Student: This site sets a mixed chemical problem: greasy and aromatic side chains lie beside acids on one side and bases on the other. How can one small helical protein satisfy all of that? The target is 7,8-dihydroneopterin aldolase from Candidatus Glassbacteria, an enzyme family of folate biosynthesis, and the binder is a 94-residue minibinder.

Target sequence: MDRLTLSGMKFYSHSGLFSFEKDVGQLFEIDVDCYVDLAKAARTDKVGDTVNYPLLFQAVKKIMEHSSFNLMERLAGEIAETALRDFPIRKITVRCRKPRVPVKGFIDYAEVEICREK

Starting binder: MSIRERVEELEEMLRELEEELEKLREKLERGELTEEDIEEFQNIPLFREFLRKLHRLMKELMDSQADEEAQEELEEMMFSIRDGLAELVWDMNQ

This is the structural model for those sequences.
């Protein structure tokens, strides 16, 4: 199945388990792999026949910037559910990553990967 | 104020906040640190103003995709204060 990817998206979010994490906030990195049949767009050269990835980016940005969830799983799940609902995507993989964790030197990053299908 | 001046102001505020964090670390070493102490730190006017200014500048820089060096400096400040608090909570619950 063909794929469209938005990779390395950086967002500031007030999500986290502890109140001070929600207060301070942190930067997250998001990847989305959108599984969608791209054959029509490849033939027609029409933007209406593919995933509008600027709008998808804005949808992800809205979730990251306006949500205050406890878990990365919840953030990634919300992104996946919203993308499947609002865009012509058959399957999506979302990777949500904290590039800085308090065990510096032992762990480079923490990441959850969520896969969802219509 | 220029971006550099705003970053320098935040760095100065962070140094003062790090002194407050050191006081909490001392309480921990005496076995006296409580959850209330963490909450009180979060309510210090300097901490609230630091966050307000830091969050505002970070949003401006990210929205404009400007000054990658300043963004990295602000990110380090966010990590420093968050990491300092997380270590206190972790150690307190050992």
């Amino acid at each position: 199945m063909d794929r469209l990817t938005l990779s390395g998206m950086k967002f500031y979010s007030h999500s986290g388990l502890f109140s001070f994490e929600k207060d301070v906030g942190q930067l997250f990195e998001i990847d989305v792999d959108c599984y969608v049949d791209l054959a029509k767009a490849a033939r027609t050269d029409k933007v209406g026949d593919t995933v509008n990835y600027p709008l998808l980016f804005q949808a992800v940005k809205k979730i990251m910037e306006h949500s205050s969830f406890n878990l990365m799983e919840r953030l990634a799940g919300e992104i996946a559910e919203t993308a499947l609902r609002d865009f012509p995507i058959r399957k999506i993989t979302v990777r949500c990553r904290k590039p800085r964790v308090p065990v510096k030197g032992f762990i480079d990053y923490a990441e959850v990967e969520i896969c969802r299908e219509k | 104020m220029s971006i550099r001046e705003r970053v320098e102001e935040l760095e100065e505020m962070l140094r003062e906040l790090e002194e407050e964090l050191e006081k909490l670390r001392e309480k921990l070493e005496r076995g006296e640190l409580t959850e209330e102490d963490i909450e009180e730190f979060q309510n210090i006017p300097l901490f609230r103003e630091f966050l307000r200014k830091l969050h505002r500048l970070m949003k401006e820089l990210m929205d404009s995709q400007a000054d990658e060096e300043a963004q990295e400096e602000l990110e380090e400040m966010m990590f420093s204060i968050r990491d300092g608090l997380a270590e206190l909570v972790w150690d307190m619950n050992q």

Tutor: It has to bury the greasy parts and answer each charge with its opposite. The target offers Phe18, Phe20, Val24, Leu27, Val101 and Pro102 for packing, with Glu21 and Asp23 as acids and Arg100 and Lys104 as bases. In the starting model, binder helices 2, 3 and 4 cover this surface. Gln42 hydrogen-bonds to the target's Ser19 and Asp23, Arg48 pairs with Asp23, and Glu75 and Glu76 pair with Arg100. Met78, Phe79 and Ala86 supply packing. Keep in mind that every structure and verdict here is a model's computed opinion of the interface; none was measured at the bench.

Student: Start with Glu76→Tyr + Ala86→Glu, both on helix 4. What happens?

Tutor: This variant scores below the starting design, so neither change is kept. Glu76 gives up its salt bridge with the target's Arg100, and Tyr76 packs on Val101 and Pro102 instead. Ala86 had packed on Phe20; Glu86 reaches Lys98 and Arg100 but sits near Glu21, where like charges probably repel. The pose also shifts, so the blame can't be divided.

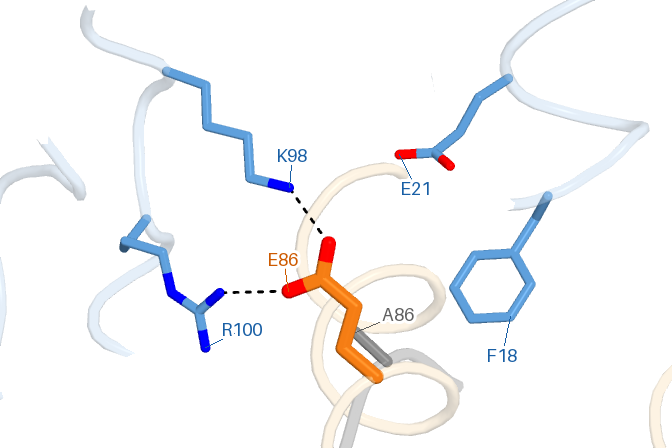
Ala86→Glu near target residues Phe18, Glu21, Lys98 and Arg100, with the old side chain in gray, the new one in orange and the target in blue. Each close-up shows one of several predicted models, with close polar atoms joined by dashes; the text goes by what most predictions agree on, which may be fewer bonds.

Student: Next, Met62→Arg on helix 3 + Phe79→Gln on helix 4?

Tutor: The modelled interface deteriorates badly, and the starting design remains the current lead. Met62 had packed on the target's Phe11 and Leu27, while Arg62 turns to Tyr12. Phe79 had covered Arg100, Val101 and Pro102, and Gln79 keeps only Val101. Swapping two greasy side chains for polar ones likely costs buried packing, though the pair doesn't show which matters more.

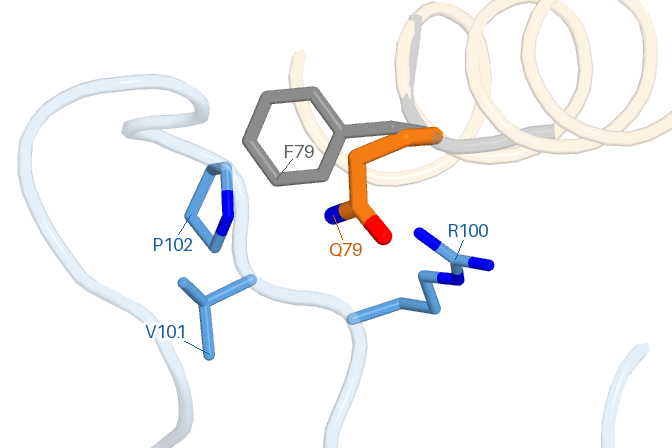
Phe79→Gln beside target residues Arg100, Val101 and Pro102.

Student: What about Gln42→Glu on helix 2 + Glu75→Gln on helix 4?

Tutor: It is a far poorer predicted binder, and the lead stands. The model doesn't settle on a binding pose, so there are no new contacts to read. Before the change, Gln42 hydrogen-bonded to the target's Ser19 and Asp23, and Glu75 paired with Arg100. One plausible reason is charge: Glu42 would bring an acid towards Asp23, while Gln75 can no longer form a salt bridge.

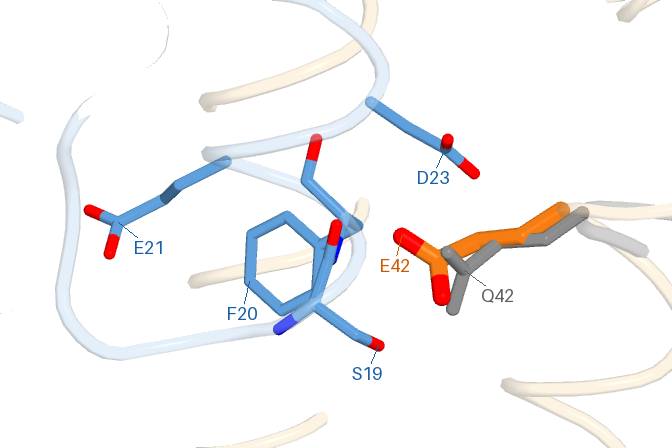
Gln42→Glu beside target residues Ser19, Phe20, Glu21 and Asp23.

Student: Then Leu51→Lys on helix 3 + Met78→Tyr on helix 4?

Tutor: This one is predicted to destabilize the complex severely, so it is dropped. Leu51 had packed on the target's Asp23 and Val24, and Met78 on Tyr12, Val24, Gly25 and Gln26. Again the model finds no pose it trusts. Losing greasy cover at Val24 may contribute, but the two changes can't be separated.

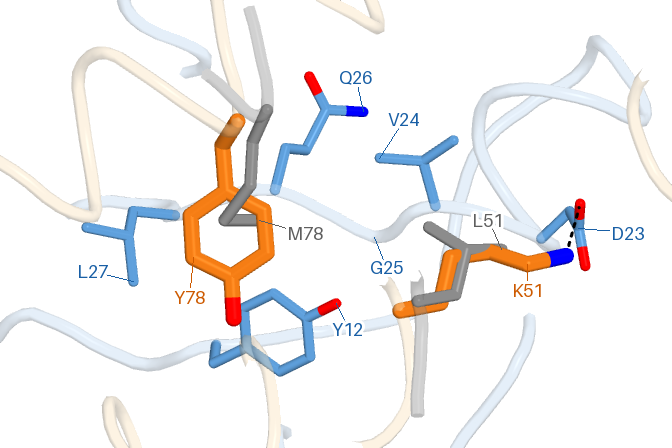
Met78→Tyr and Leu51→Lys near target residues Tyr12, Asp23, Val24, Gly25, Gln26 and Leu27.

Student: And Phe47→Asn on helix 3 + Arg82→Asp on helix 4?

Tutor: Predicted affinity falls a long way, and the lead is unchanged. Phe47 had packed on the target's Val24. Arg82 had lain across Phe20, Glu21 and Gln26 and hydrogen-bonded to the backbone of Arg100. No reliable pose shows what replaces those contacts. An acid at 82 would probably be repelled by Glu21, but Asn47 could be hurting as well.

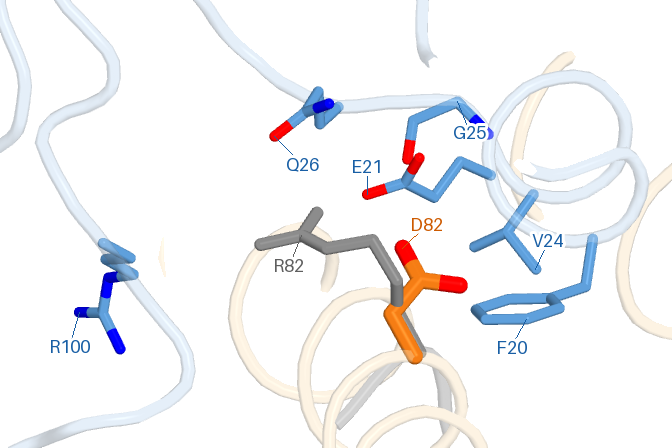
Arg82→Asp near target residues Phe20, Glu21, Val24, Gly25, Gln26 and Arg100.

Student: How does Gln42→Met + Met78→Leu do?

Tutor: It scores below the lead and isn't carried forward. Met42 still packs on the target's Ser19, Phe20 and Asp23, but it has lost the hydrogen bonds to Ser19 and Asp23, which a greasy side chain can't replace. Leu78 keeps Tyr12 and Val24 but loses Gly25 and Gln26. Either loss could matter.

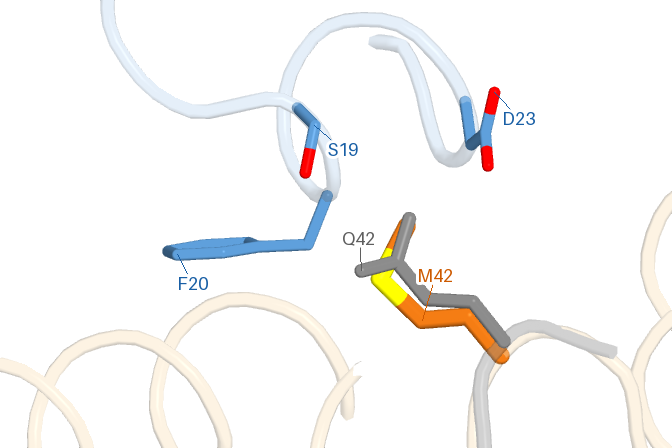
Gln42→Met beside target residues Ser19, Phe20 and Asp23.

Student: Now Ile81→Glu + Asp83→Arg, both on helix 4?

Tutor: Far worse: the model expects greatly reduced affinity and gives no dependable pose. In the lead, Ile81 packs on the target's Val24 and Asp83 on Pro102. A charge in place of Ile81 probably suits Val24 poorly, but Arg83 arrived at the same time, so its share is unknown.

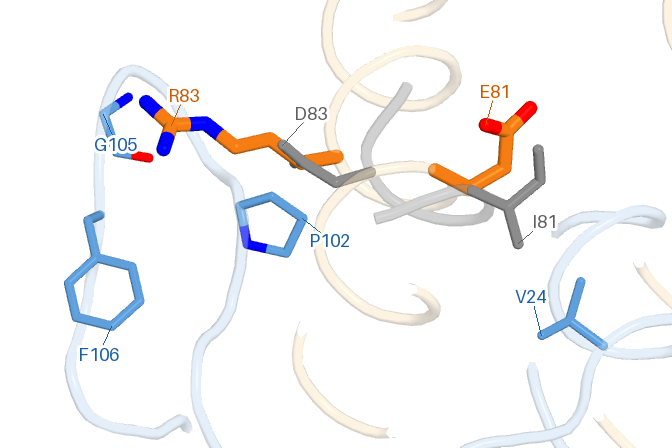
Asp83→Arg and Ile81→Glu near target residues Val24, Pro102, Gly105 and Phe106.

Student: Leu51→Arg + Phe79→Leu?

Tutor: The modelled interface is much poorer, and the lead holds. Arg51 keeps the target's Asp23 but loses Val24. Leu79 keeps Arg100 but loses Val101 and Pro102, perhaps because it is smaller than Phe. Elsewhere, Arg48 loses its salt bridge with Asp23, while Lys59 gains one with Glu65. The variant can't say which change does more damage.

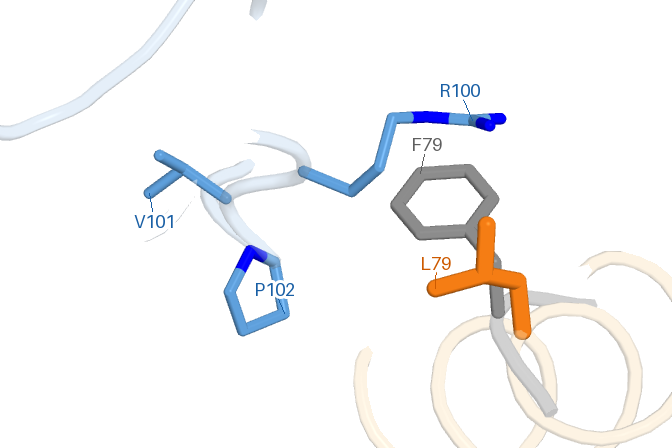
Phe79→Leu beside target residues Arg100, Val101 and Pro102.

Student: Arg82→Asp again, but by itself?

Tutor: It is still a far poorer predicted binder, so this change alone is enough for a large drop. What Phe47→Asn added earlier remains unknown. Arg82's packing on the target's Phe20, Glu21 and Gln26 has no confident replacement, and repulsion between Asp82 and Glu21 remains the likeliest simple reason.

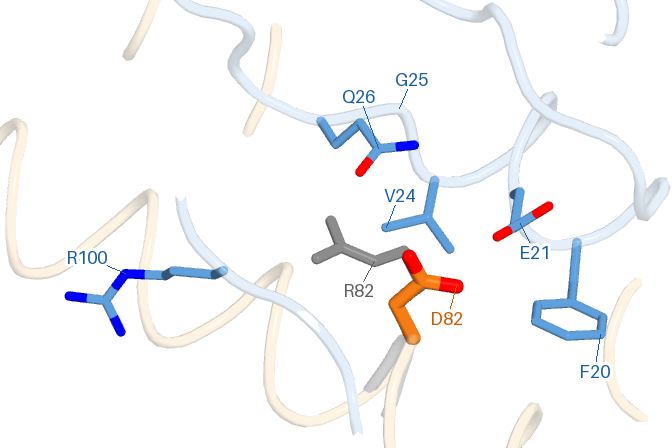
Arg82→Asp alone, with target residues Phe20, Glu21, Val24, Gly25, Gln26 and Arg100.

Student: Glu76→Asp + Asp83→Gln?

Tutor: This variant scores above the lead and replaces it, so both changes are carried forward. Asp76 keeps the salt bridge with the target's Arg100. Gln83 still packs on Pro102 and adds a hydrogen bond to the backbone of Val103, which may help. Met58 also gains packing on Tyr12, while Ile81 loses Val24. The credit belongs to the pair.

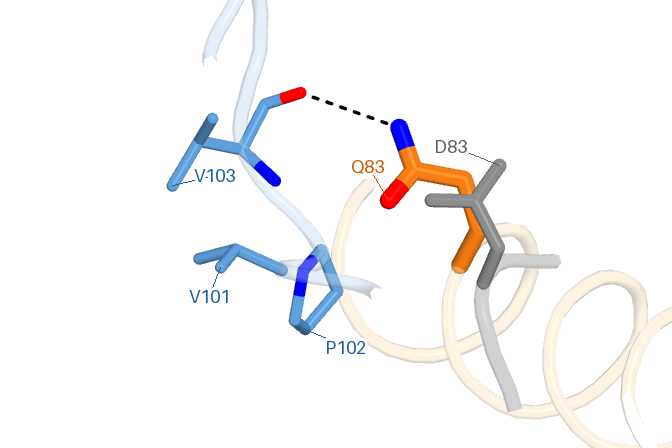
Asp83→Gln beside target residues Val101, Pro102 and Val103.

Student: On that new lead, Met58→Leu on helix 3 + Glu72→Lys on helix 4?

Tutor: The modelled interface improves again, and both changes stay. Leu58 packs on the target's Tyr12 just as Met58 did. Lys72 sits close to Arg100, a like charge that ought not to help. Met78 gains Gly25 and Ala86 gains Pro102, but Gln83 loses its hydrogen bond to Val103. These contacts don't clearly explain the gain.

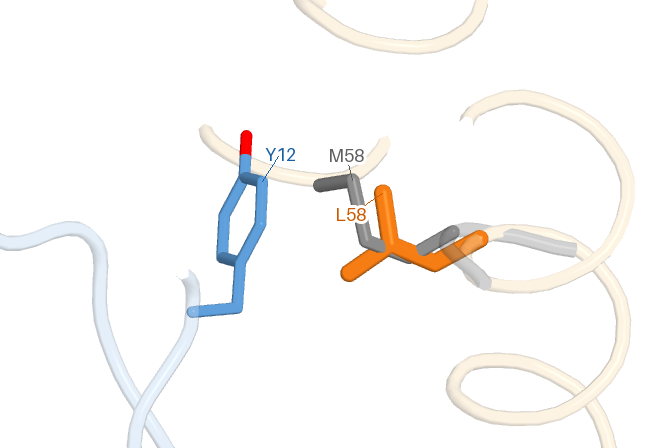
Met58→Leu beside the target's Tyr12.

Student: What does His55→Tyr on helix 3 do?

Tutor: It is predicted to destabilize the complex strongly, so His55 stays. The contacts don't show why. Tyr55 still packs on the target's His14, adds Val24 and keeps the hydrogen bond to Val24's backbone. The model simply disfavors this larger aromatic here.

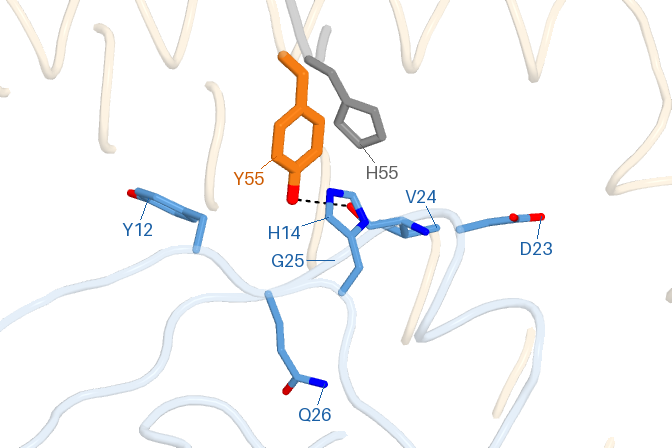
His55→Tyr near target residues Tyr12, His14, Asp23, Val24, Gly25 and Gln26.

Student: Gln71→His + Arg82→His, both on helix 4?

Tutor: No real difference: it ranks level with the current lead and isn't adopted. His71 gains packing and a hydrogen bond with the target's Tyr12. In this lead Arg82 packs on Val24 and Gln26 and hydrogen-bonds to Gly25's backbone; His82 gives up that bond but covers Phe20, Glu21, Gln26 and Pro102. Gains and losses may roughly cancel.

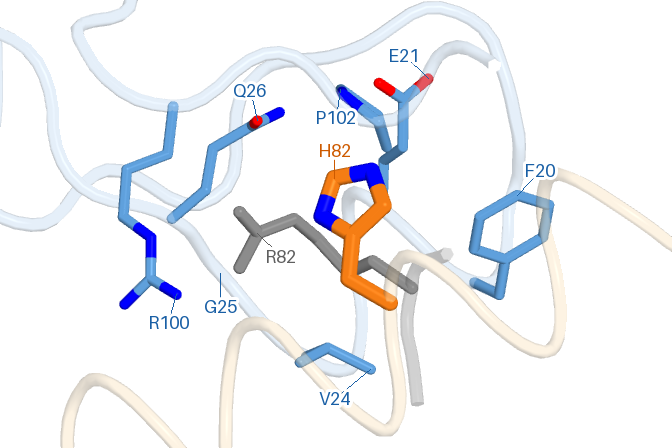
Arg82→His near target residues Phe20, Glu21, Val24, Gly25, Gln26, Arg100 and Pro102.

Student: Trp90→Tyr, near the end of helix 4?

Tutor: Predicted affinity is essentially unchanged, so Trp90 is retained. Trp90 has no steady contact with the target in the lead, and Tyr90 gains only packing on Phe18. The position seems to carry little of the interface.

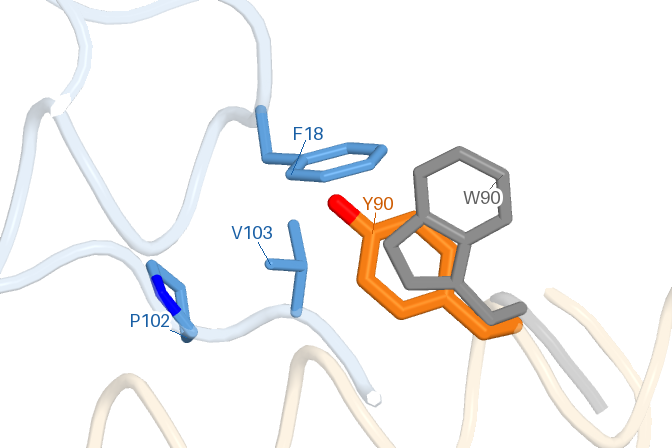
Trp90→Tyr near target residues Phe18, Pro102 and Val103.

Student: Met78→Lys?

Tutor: A much poorer predicted binder, and Met78 stays. Lys78 still packs on the target's Val24 and Gly25 but loses Tyr12. Placing a charge in this largely greasy contact is a likely cost.

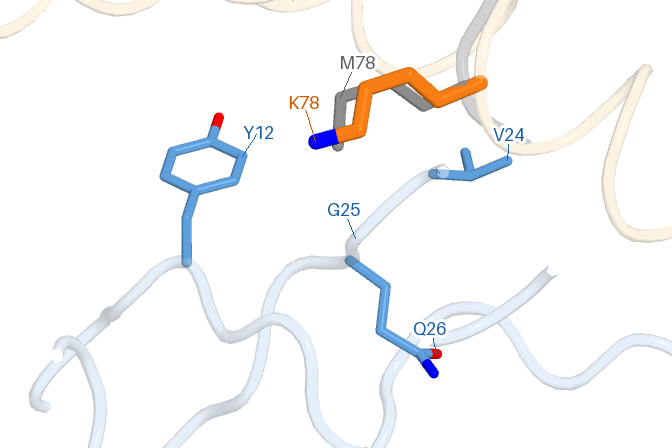
Met78→Lys near target residues Tyr12, Val24, Gly25 and Gln26.

Student: And Met78→Leu, this time alone?

Tutor: It scores below the lead, though the drop is smaller than with Lys. Leu78 keeps the target's Tyr12 and Val24 but loses Gly25, perhaps because it is shorter than Met. Asp91 also loses its salt bridge with Lys104.

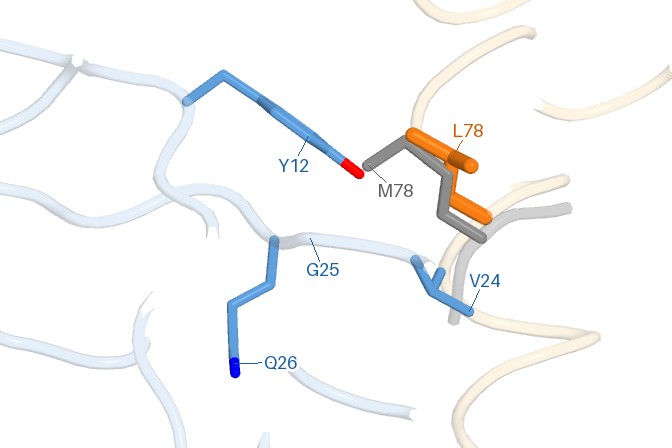
Met78→Leu near target residues Tyr12, Val24, Gly25 and Gln26.

Student: Arg82→Val?

Tutor: This change is expected to enhance affinity, and Val82 enters the lead. It loses Arg82's hydrogen bond to the backbone of Gly25 but packs on the target's Phe20, Val24, Gln26 and Pro102. A compact greasy side chain probably suits that mostly greasy pocket. Glu75 also regains its salt bridge with Arg100.

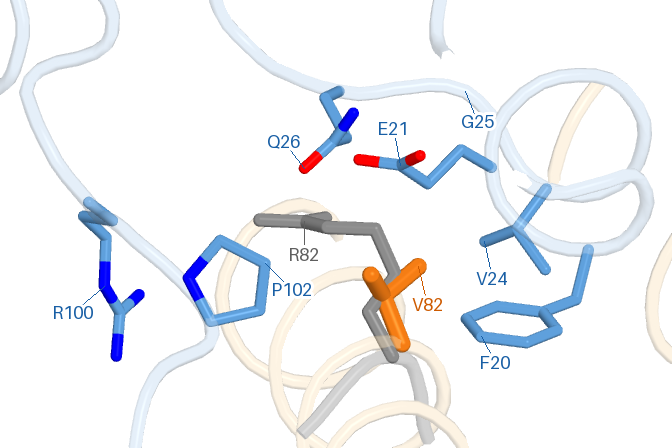
Arg82→Val near target residues Phe20, Glu21, Val24, Gly25, Gln26, Arg100 and Pro102.

Student: Leu58→Ile + Ala86→Gly?

Tutor: The modelled interface gets worse, so both are rejected. Ile58 still packs on the target's Tyr12. Gly86, with no side chain to offer, loses Pro102 and nearly all contact with Phe20. That looks like the clearer loss, though the pair doesn't prove it.

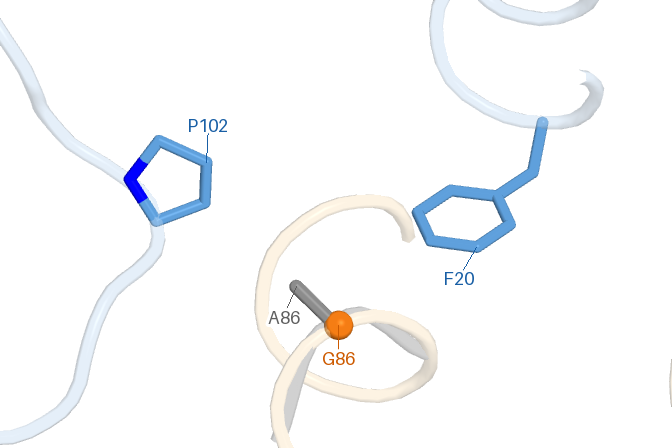
Ala86→Gly beside target residues Phe20 and Pro102.

Student: Val82→Trp?

Tutor: Far below the lead, so Val82 remains. Trp82 packs on the target's Phe20, Glu21, Gln26 and Pro102 but loses Val24. Glu75 loses its salt bridge with Arg100, and Ile38 loses Phe20. Trp may simply be too bulky here.

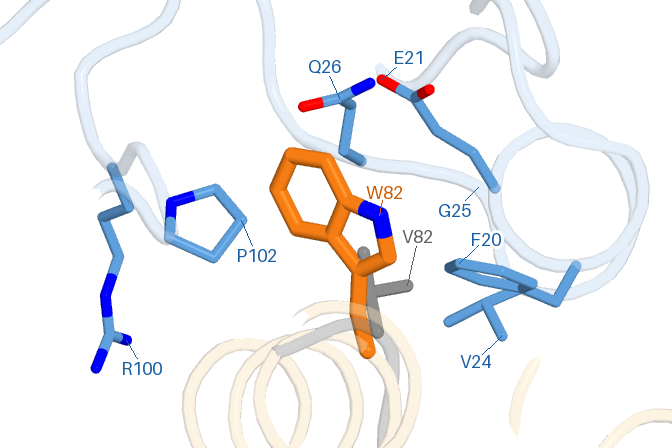
Val82→Trp near target residues Phe20, Glu21, Val24, Gly25, Gln26, Arg100 and Pro102.

Student: So where does the design end up?

Tutor: The best design carries Met58→Leu, Glu72→Lys, Glu76→Asp, Arg82→Val and Asp83→Gln, and it ranks far above the start as a predicted binder.

Final binder: MSIRERVEELEEMLRELEEELEKLREKLERGELTEEDIEEFQNIPLFREFLRKLHRLLKELMDSQADEEAQKELEDMMFSIVQGLAELVWDMNQ

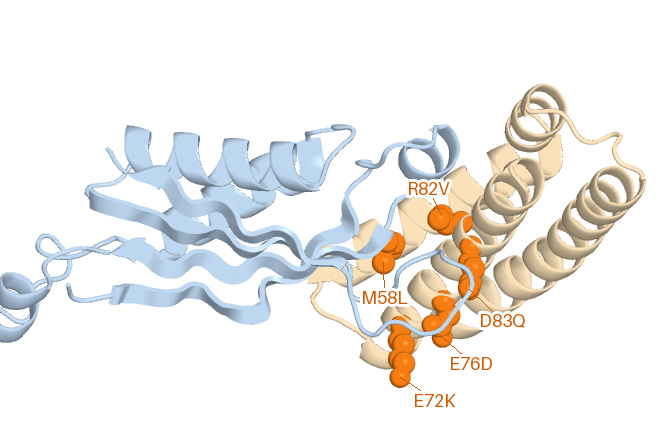
The whole final complex, with the target in pale blue, the binder in pale orange and the side chains that differ from the start as orange spheres.

Student: What does this target want from a binder?

Tutor: The predictions favor a greasy core with charges matched around it. At 82, a compact greasy residue does best: Val beats Arg, while Asp and Trp fare far worse. At 78, keep Met, since Leu is worse and Lys much worse. His is favored over Tyr at 55, for reasons the contacts don't reveal.

Other lessons are less certain because changes came in pairs. They suggest keeping Phe79 over Val101 and Pro102, Leu51 against Val24, and small Ala86 by Phe20. Gln42 seems useful for its hydrogen bonds to Ser19 and Asp23. Acids at 75 and 76 suit Arg100, and Asp76 with Gln83 is a favored pair. Avoid acids facing Glu21 or Asp23, and avoid charged side chains where the target is greasy. Position 90 looks tolerant, at least of Tyr.